# Substitutions in an antibody Fv against a DUF1425 domain-containing protein

The target was a DUF1425 domain-containing protein from Truepera sp.: MPLAISRTLAGLALLALSSCAFTYLPLIPEARTLPPSLDLRGSVGLIQDGDSLALHLTLREVPAADWLAVQWYDPNNRIVASESIWLDPSSAGATRVLFLPAEATWQPGLWRAVVSFQGQVVRQFSLAVEAG

The starting Fv, numbered sequentially along each chain, was: VH: QVQLQQSDAELVKPGASVKISCKASGYTLTSYIAHWVKQKPEQGLEWIGYIKIGNGTTKYNEKFKGKATLTADKSSSTAYMQLNSLTSEDSAVYFCKMRGPFYWGQGTTLTVSS VL: DIVMTQSQKFMSTSLGNRVSVTCKASQNIGENVAWFQQKPGQSPKTLIYSARFLQSGVPDRFTGSGSGTDFTLTINNVQSEDLAEYFCQQLRKKPYTFGGGTKLEIK

This is the structural model for those sequences.
């Protein structure tokens, strides 16, 4: 039955396209002991400020001097901006505010900010922006 | 430290047009959103609109469509607001405000006098 | 348009007192409100954003609270330099409207 084979191939292709609809979340997949990481507990996350976003990070602990990186994802799951700030252990207790770069195309939907430190994703924040 | 310097006060006749500038200095601010706000003497504040300096995208308060035109020069980190067909109701102090750095310009006083 | 109402046009207080400035939105705006201080002859200064977050460089005797439609700016231990007009602004829906202002006088 040639239709059955076609449906099987189409089904696999549809599953691949369906998995592309899910947002990739960088995870730490291994159960091994990990080095100490940046402590962002108590951070507020993404806040809408008009047609813009602000990322509010509370730095409870900073284990080493390194760059904190933020990647901004638009509602189409595309990286629209990346930013870095230098942190060191004296930054502990501080609040940092990073703004969505103005060149990003403002649109309704799910926005995300993915925070990395020392090459590891530390946390992801999201905010659903309503059509207005 | 960032400073927003607006153009000097203007005295103009009804029916004329004026173009107010807001220049950011201290950093290169090519990716900022510049908001414009009107304040009439002894009154509150009205939001006019914004422009994204990096790509020229604008949004307007419907009340100011046709009255205000927002433009920007990315290379000089300067936002502009042109006000057309001026009347005495346009006499006000006009402020620019740019996002993130918590800064307002010093204001530009516009006087429309017959 | 969303109307922001500051029902107290004028308030009078003494040094060291606690004063609260209120702002009411005509519809639910979540926490999308900012508070500004404007001294005579000066540009506005941002005090509070997103209802409760203190702007860098602002004394912590200023606090913001509220969500939905009712918002409050509280000034603890009022100082002489707090003589100013205070405005709220909603940032939920364009046009981003302001309250009418509350003038704080210090006896």
């Amino acid at each position: 039955m040639p239709l059955a084979i076609s449906r099987t191939l189409a089904g696999l292709a549809l599953l691949a396209l369906s998995s592309c609809a899910f947002t990739y979340l960088p995870l730490i997949p291994e159960a091994r002991t990990l080095p100490p990481s940046l402590d962002l507990r108590g951070s507020v996350g993404l806040i809408q400020d008009g047609d813009s976003l602000a990322l509010h990070l509370t730095l409870r602990e900073v284990p080493a001097a390194d760059w904190l990186a933020v990647q901004w994802y638009d509602p189409n799951n595309r990286i629209v901006a990346s930013e870095s700030i230098w942190l060191d252990p004296s930054s502990a207790g501080a609040t940092r505010v990073l703004f969505l770069p103005a060149e990003a195309t403002w649109q309704p939907g799910l926005w995300r900010a993915v925070v990395s430190f020392q090459g590891q994703v530390v946390r992801q924040f999201s905010l659903a922006v309503e059509a207005g | 430290q960032v400073q927003l310097q607006q153009s000097d006060a203007e005295l103009v006749k009804p029916g004329a047009s004026v173009k107010i500038s807001c220049k950011a200095s201290g950093y290169t601010l090519t990716s900022y959103i510049a908001h414009w706000v009107k304040q009439k003497p002894e009154q509150g504040l009205e939001w006019i609109g914004y422009i994204k300096i990096g790509n020229g995208t604008t949004k307007y308060n419907e009340k100011f469509k046709g009255k205000a035109t927002l433009t920007a020069d990315k290379s000089s980190s300067t936002a502009y607001m042109q006000l057309n067909s001026l009347t005495s109701e346009d006499s006000a102090v006009y402020f620019c405000k740019m996002r993130g750095p918590f800064y307002w310009g010093q204001g530009t006083t516009l006087t429309v006098s017959s | 348009d969303i109307v922001m109402t500051q029902s107290q046009k004028f308030m009078s207080t003494s040094l060291g007192n606690r004063v609260s400035v209120t702002c009411k939105a005509s519809q639910n705006i979540g926490e999308n409100v900012a508070w500004f201080q404007q001294k005579p002859g000066q540009s506005p200064k941002t005090l509070i954003y997103s209802a409760r977050f203190l702007q860098s460089g602002v004394p912590d005797r200023f606090t913001g609270s509220g969500s939905g439609t009712d918002f409050t700016l509280t000034i603890n231990n009022v100082q002489s330099e707090d003589l100013a007009e205070y405005f709220c602004q909603q940032l939920r829906k364009k046009p981003y409207t302001f309250g009418g202002g509350t003038k704080l006088e210090i006896k």

All structures and binding effects reported here were predicted by computation rather than measured.

## Round 1

Heavy-chain tyrosine 32 was changed to valine, heavy-chain tyrosine 50 to lysine and light-chain leucine 91 to glutamine. On the target, Tyr32 had grazed Ala102, Tyr50 had hydrogen-bonded to Asp51, and Leu91 had shared a backbone hydrogen bond with Gly50.

The resulting complex was predicted to be far looser than with the starting design, which remained the reference. No reliable binding geometry emerged to explain why.

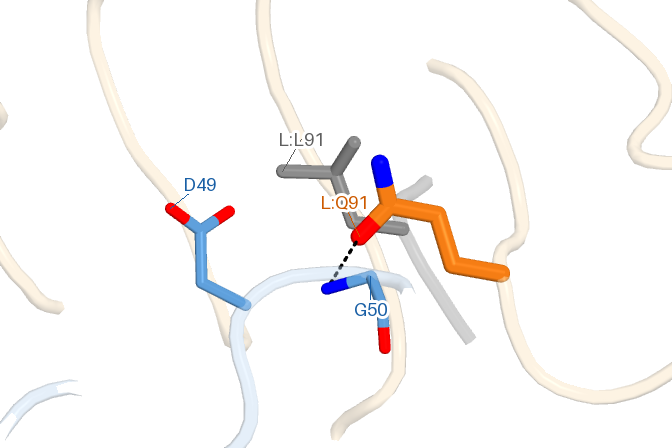
Light-chain leucine 91 to glutamine, with the old side chain gray, the new one orange, and target Asp49 and Gly50 blue. The close-ups each come from a single predicted structure, whose polar contacts are dashed; the description keeps to bonds found in a majority of the models.

## Round 2

Heavy-chain glycine 100, in marginal contact with target Phe99, was changed to histidine.

The substitution made the Fv a better predicted binder, and this variant became the reference. His100 lay against target Asp49 and Phe99 and hydrogen-bonded to Asp49, which also gained a salt bridge from heavy-chain Arg99. Filling space beside Phe99 probably helped, although some backbone hydrogen bonds were lost elsewhere.

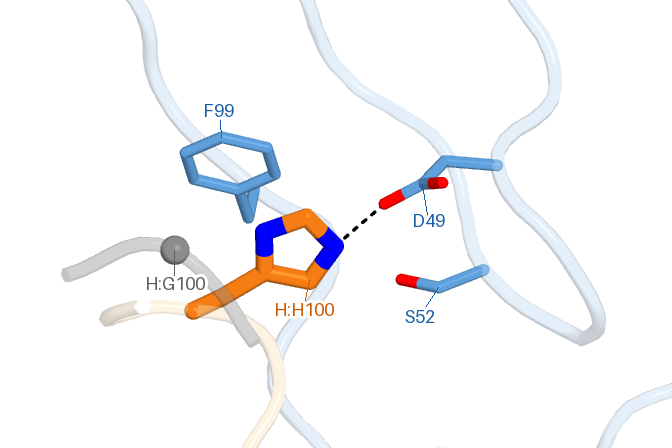
Heavy-chain glycine 100 to histidine, with target Asp49, Ser52 and Phe99.

## Round 3

Heavy-chain phenylalanine 102 was changed to methionine, light-chain serine 50 to asparagine and light-chain arginine 92 to leucine. Ser50 had hydrogen-bonded to the target's Gln48 backbone, while the others had made only glancing contacts.

Together, the changes decreased predicted affinity and were discarded. Asn50 rested on target Ile47, Leu92 grazed target Gln48, and Met102 had no stable partner. Losing the hydrogen bond may have contributed.

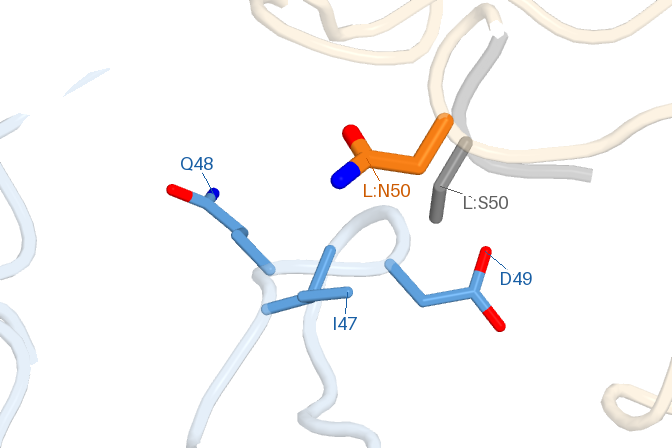
Light-chain serine 50 to asparagine, with target Ile47, Gln48 and Asp49.

## Round 4

Heavy-chain isoleucine 33 was changed to methionine, light-chain phenylalanine 53 to alanine and light-chain lysine 94 to serine. On the target, Ile33 had contacted Ala102, Phe53 had covered Val44, Ile47 and His56, and Lys94 had formed a salt bridge with Asp51.

Engineered into the reference, these substitutions greatly loosened modelled binding and were dropped. The Fv shifted, Met33 only brushed the target, and Ala53 and Ser94 held no steady contacts. Removing both an aromatic contact and a charge pair was the likely cost.

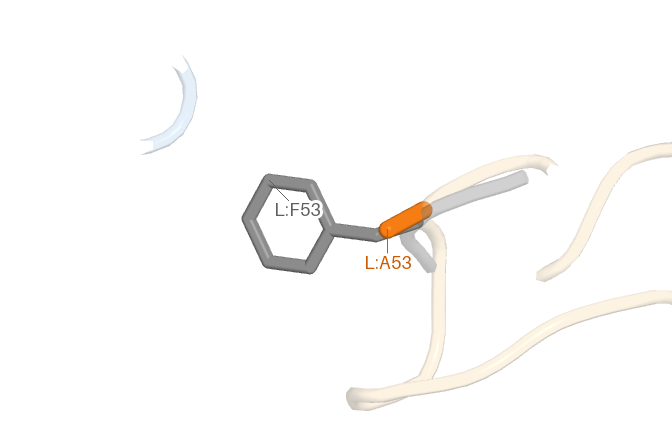
Light-chain phenylalanine 53 to alanine, with the old binder overlaid on the new pose and no target residue near enough to draw.

## Round 5

Heavy-chain tyrosine 50 was changed to phenylalanine, light-chain tyrosine 49 to serine and light-chain lysine 94 to asparagine. Tyr50 and Lys94 had both engaged target Asp51, and Tyr49 had lain against target His56 and Phe99.

Relative to the reference, which was retained, the variant was expected to bind far worse. It could not be placed reliably, but losing a ring and two polar partners of Asp51 was a plausible cause.

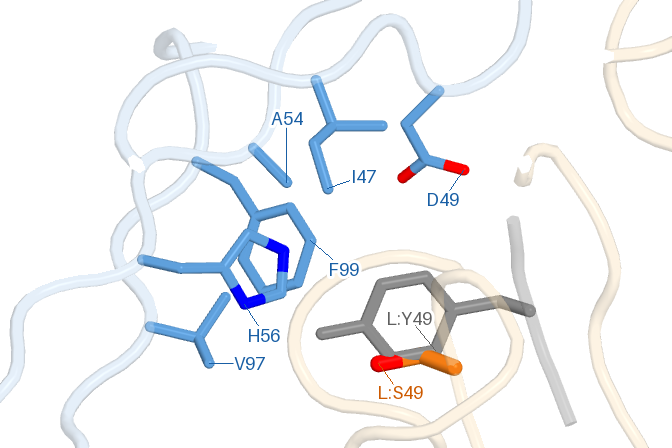
Light-chain tyrosine 49 to serine, with target His56, Val97, Phe99 and their neighbours.

## Round 6

Heavy-chain arginine 99 was changed to leucine, light-chain serine 50 to tyrosine and light-chain leucine 91 to isoleucine. On the target, Arg99 had paired with Asp49, Ser50 had bonded to the Gln48 backbone, and Leu91 had rested on Gly50.

The modelled complex was far looser than with the reference, which stood. Leu99 met target Phe99, Tyr50 met target Val44 and Ile47, and Ile91 only grazed Ile47. The Fv shifted and lost contacts at target Ala102 and Ala104, suggesting that the new side chains did not suit the original arrangement.

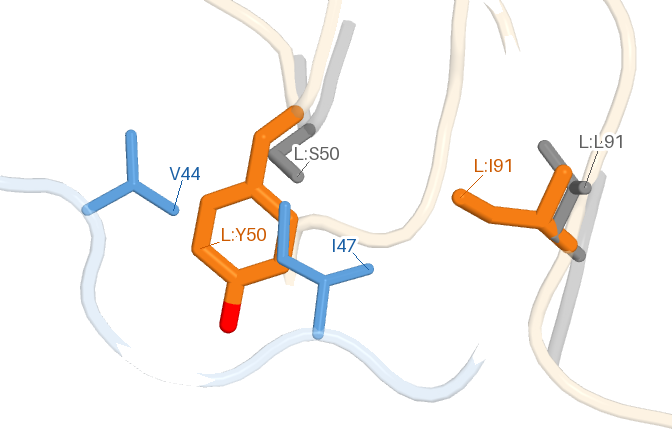
Light-chain serine 50 to tyrosine and leucine 91 to isoleucine, with target Val44 and Ile47 and the old binder overlaid on the new pose.

## Round 7

Heavy-chain asparagine 55 was changed to tyrosine, heavy-chain phenylalanine 102 to tryptophan and light-chain arginine 52 to tryptophan. Each had only brushed the target: Asn55 at Glu103, Phe102 at Asp49 and Phe99, and Arg52 at Val44.

The substitutions made the Fv a much poorer predicted binder and were not kept. Tyr55 settled against target Ala102 and Glu103, but neither tryptophan made substantial contact. Heavy-chain His100 lost its hydrogen bond to target Asp49, so the added bulk may have disturbed existing interactions.

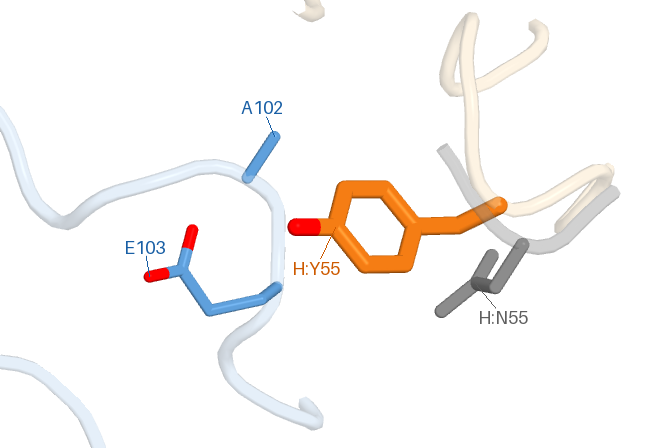
Heavy-chain asparagine 55 to tyrosine, with target Ala102 and Glu103.

## Round 8

Light-chain leucine 91, which sat against target Gly50, was changed to glutamate.

The change decreased computed affinity and was discarded. Glu91 lay close to target Asp49, probably replacing a snug nonpolar contact with repulsion between negative charges.

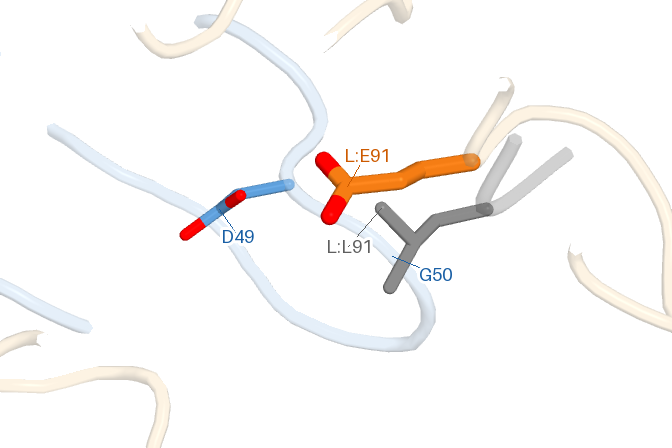
Light-chain leucine 91 to glutamate, with target Asp49 and Gly50.

## Round 9

Heavy-chain serine 31 was changed to aspartate, light-chain serine 50 to arginine and light-chain tyrosine 96 to isoleucine. The old residues had hydrogen-bonded to the target at Glu103, the Gln48 backbone and Asp51, respectively.

Introduced into the reference, the substitutions greatly loosened predicted binding and were dropped. Without a dependable structure, repulsion from Glu103 and loss of the Asp51 bond remained only possible explanations.

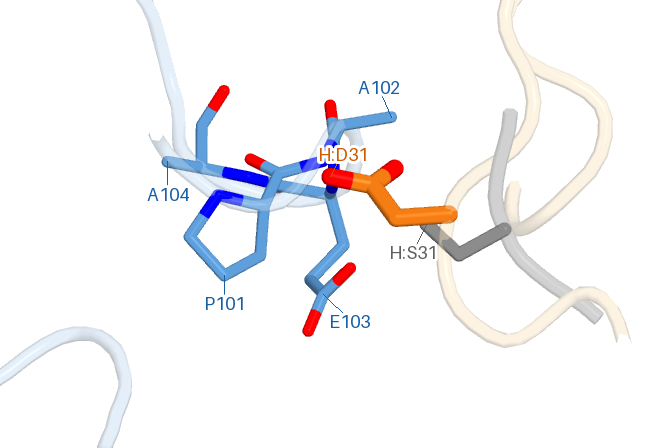
Heavy-chain serine 31 to aspartate, overlaid on the earlier design's pose, with target Pro101 through Ala104.

## Round 10

Light-chain tyrosine 49, a framework residue, was changed to arginine. It had hydrogen-bonded to target His56 and lain against both His56 and Phe99.

The variant was predicted to bind worse, leaving the reference unchanged. Arg49 kept the Phe99 contact but not those with His56, suggesting that a flexible cation fitted these target rings less well than tyrosine.

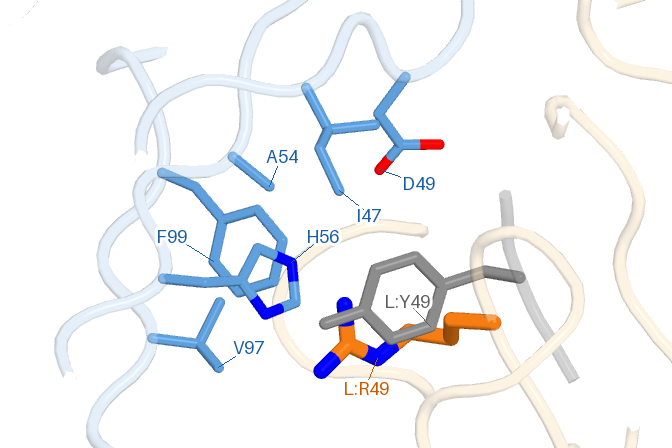
Light-chain tyrosine 49 to arginine, with target His56, Val97, Phe99 and their neighbours.

## Round 11

Heavy-chain lysine 52 was changed to valine, light-chain asparagine 32 to glutamine and light-chain arginine 92 to phenylalanine. Lys52 had hydrogen-bonded to the target backbone at Ala102 and Ala104. Asn32 had skimmed target Gln48 through Gly50, and Arg92 the target's C-terminus.

The predicted complex was tighter, and the variant became the reference. On the target, Val52 still contacted Ala102, Phe92 grazed Gly132, and Gln32 lay against Gln48 while bonding to the Gly50 backbone. Glutamine's longer reach may have helped, but no substitution was tested alone.

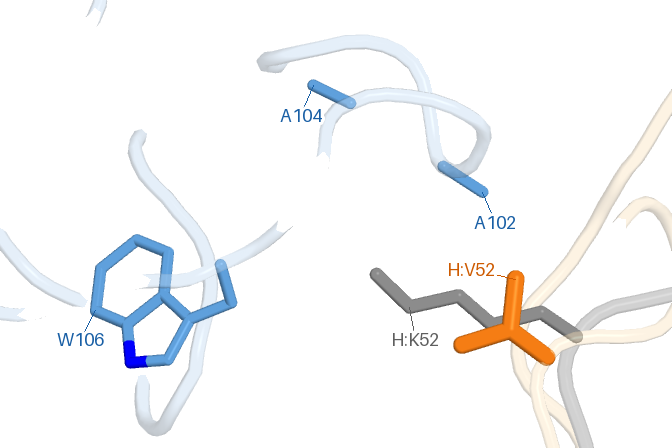
Heavy-chain lysine 52 to valine, with target Ala102, Ala104 and Trp106.

## Round 12

Heavy-chain isoleucine 33 was changed to lysine, heavy-chain arginine 99 to lysine and light-chain glutamine 32 to serine. On the target, Ile33 had touched Ala102, Arg99 had paired with Asp49, and Gln32 had engaged Gln48 and Gly50.

The substitutions made the Fv a better predicted binder and were carried into the reference. Lys33 kept the Ala102 contact and Lys99 the salt bridge, and they added hydrogen bonds to the target backbone at Asp51 and Asp49, respectively. Ser32 bonded to the target's Gln48 backbone. A closer polar fit around this acidic turn was a possible shared cause.

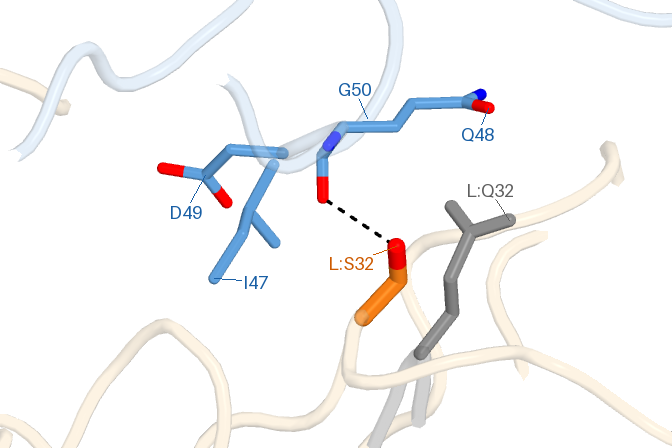
Light-chain glutamine 32 to serine, with target Ile47 through Gly50.

## Round 13

Heavy-chain tyrosine 50 was changed to isoleucine, light-chain tyrosine 49 to glutamine and light-chain leucine 91 to isoleucine. On the target, Tyr50 had bonded to Asp51, Tyr49 had covered His56, Val97 and Phe99, and Leu91 had fitted against Asp49 and Gly50.

The changes sharply decreased computed affinity and were discarded. No trustworthy pose was obtained, although removing two well-engaged tyrosines probably contributed.

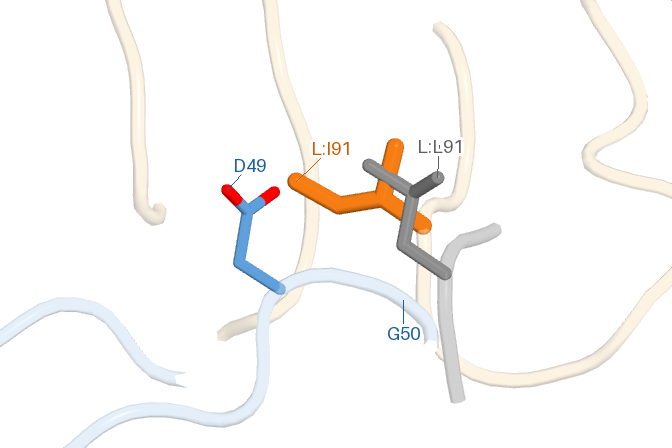
Light-chain leucine 91 to isoleucine, with target Asp49 and Gly50.

## Round 14

Heavy-chain phenylalanine 102 was changed to tyrosine, light-chain leucine 91 to tyrosine and light-chain tyrosine 96 to phenylalanine. On the target, Phe102 had contacted Phe99, Leu91 had contacted Asp49 and Gly50, and Tyr96 had hydrogen-bonded to the side chain and backbone of Asp51.

Built into the reference, the substitutions greatly loosened modelled binding and were dropped. Tyr91 gained a hydrogen bond to target Asp49, but Tyr102 disengaged and Phe96 scarcely reached Asp51. The missing hydroxyl at position 96 was a plausible cause, though not isolated.

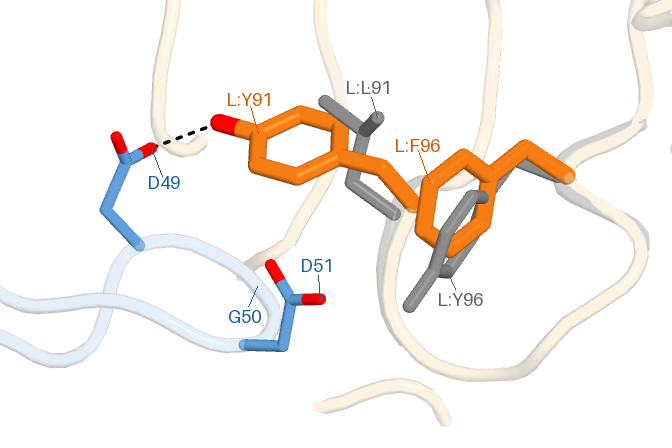
Light-chain leucine 91 to tyrosine and tyrosine 96 to phenylalanine, with target Asp49 through Asp51 and the old binder overlaid on the new pose.

## Round 15

Heavy-chain lysine 33 was changed to isoleucine, heavy-chain histidine 100 to proline and light-chain glutamate 31 to serine. On the target, Lys33 had engaged Asp51 and Ala102, His100 had engaged Asp49 and Phe99, and Glu31 had touched Ile47.

The variant was predicted to bind about as well as the reference, which was retained. The new residues preserved packing against target Ala102, Phe99 and Ile47, and heavy-chain Pro101 replaced Phe102 against Phe99. This packing may have offset the lost polar bonds, including heavy-chain Lys99's salt bridge.

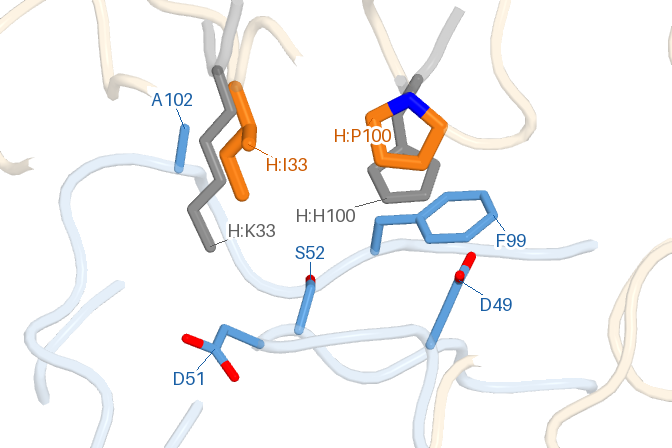
Heavy-chain lysine 33 to isoleucine and histidine 100 to proline, with target Asp49, Asp51, Ser52, Phe99 and Ala102.

## Final design and target preferences

The best design, from round 12, was predicted to bind far better than the start. It carried heavy-chain Lys33, Val52, Lys99 and His100 and light-chain Ser32 and Phe92.

Its sequence was: VH: QVQLQQSDAELVKPGASVKISCKASGYTLTSYKAHWVKQKPEQGLEWIGYIVIGNGTTKYNEKFKGKATLTADKSSSTAYMQLNSLTSEDSAVYFCKMKHPFYWGQGTTLTVSS VL: DIVMTQSQKFMSTSLGNRVSVTCKASQNIGESVAWFQQKPGQSPKTLIYSARFLQSGVPDRFTGSGSGTDFTLTINNVQSEDLAEYFCQQLFKKPYTFGGGTKLEIK

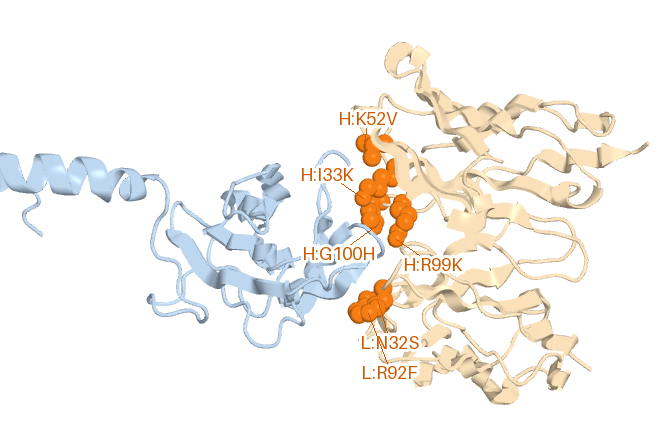
The final complex, with the target pale blue, the binder pale orange and side chains differing from the start as orange spheres.

The predictions favored surrounding the target's acidic Asp49–Gly50–Asp51 turn with hydrogen-bond donors and positive charges: heavy-chain Lys33, Tyr50 and Lys99 and light-chain Lys94 and Tyr96, with light-chain Leu91 against the glycine. They also favored rings on the adjacent target surface of Val44, His56, Val97 and Phe99, supplied by light-chain Tyr49 and Phe53 and heavy-chain His100 and Phe102. Heavy-chain positions 33 and 100 appeared more tolerant, accepting isoleucine and proline together.

Single substitutions argued against an acid at light-chain 91 and arginine at light-chain 49. Less specifically, predictions for combined substitutions disfavored removing the tyrosine hydroxyls or light-chain lysine around target Asp51, enlarging light-chain Ser50, and adding bulky aromatics at several edge positions at once.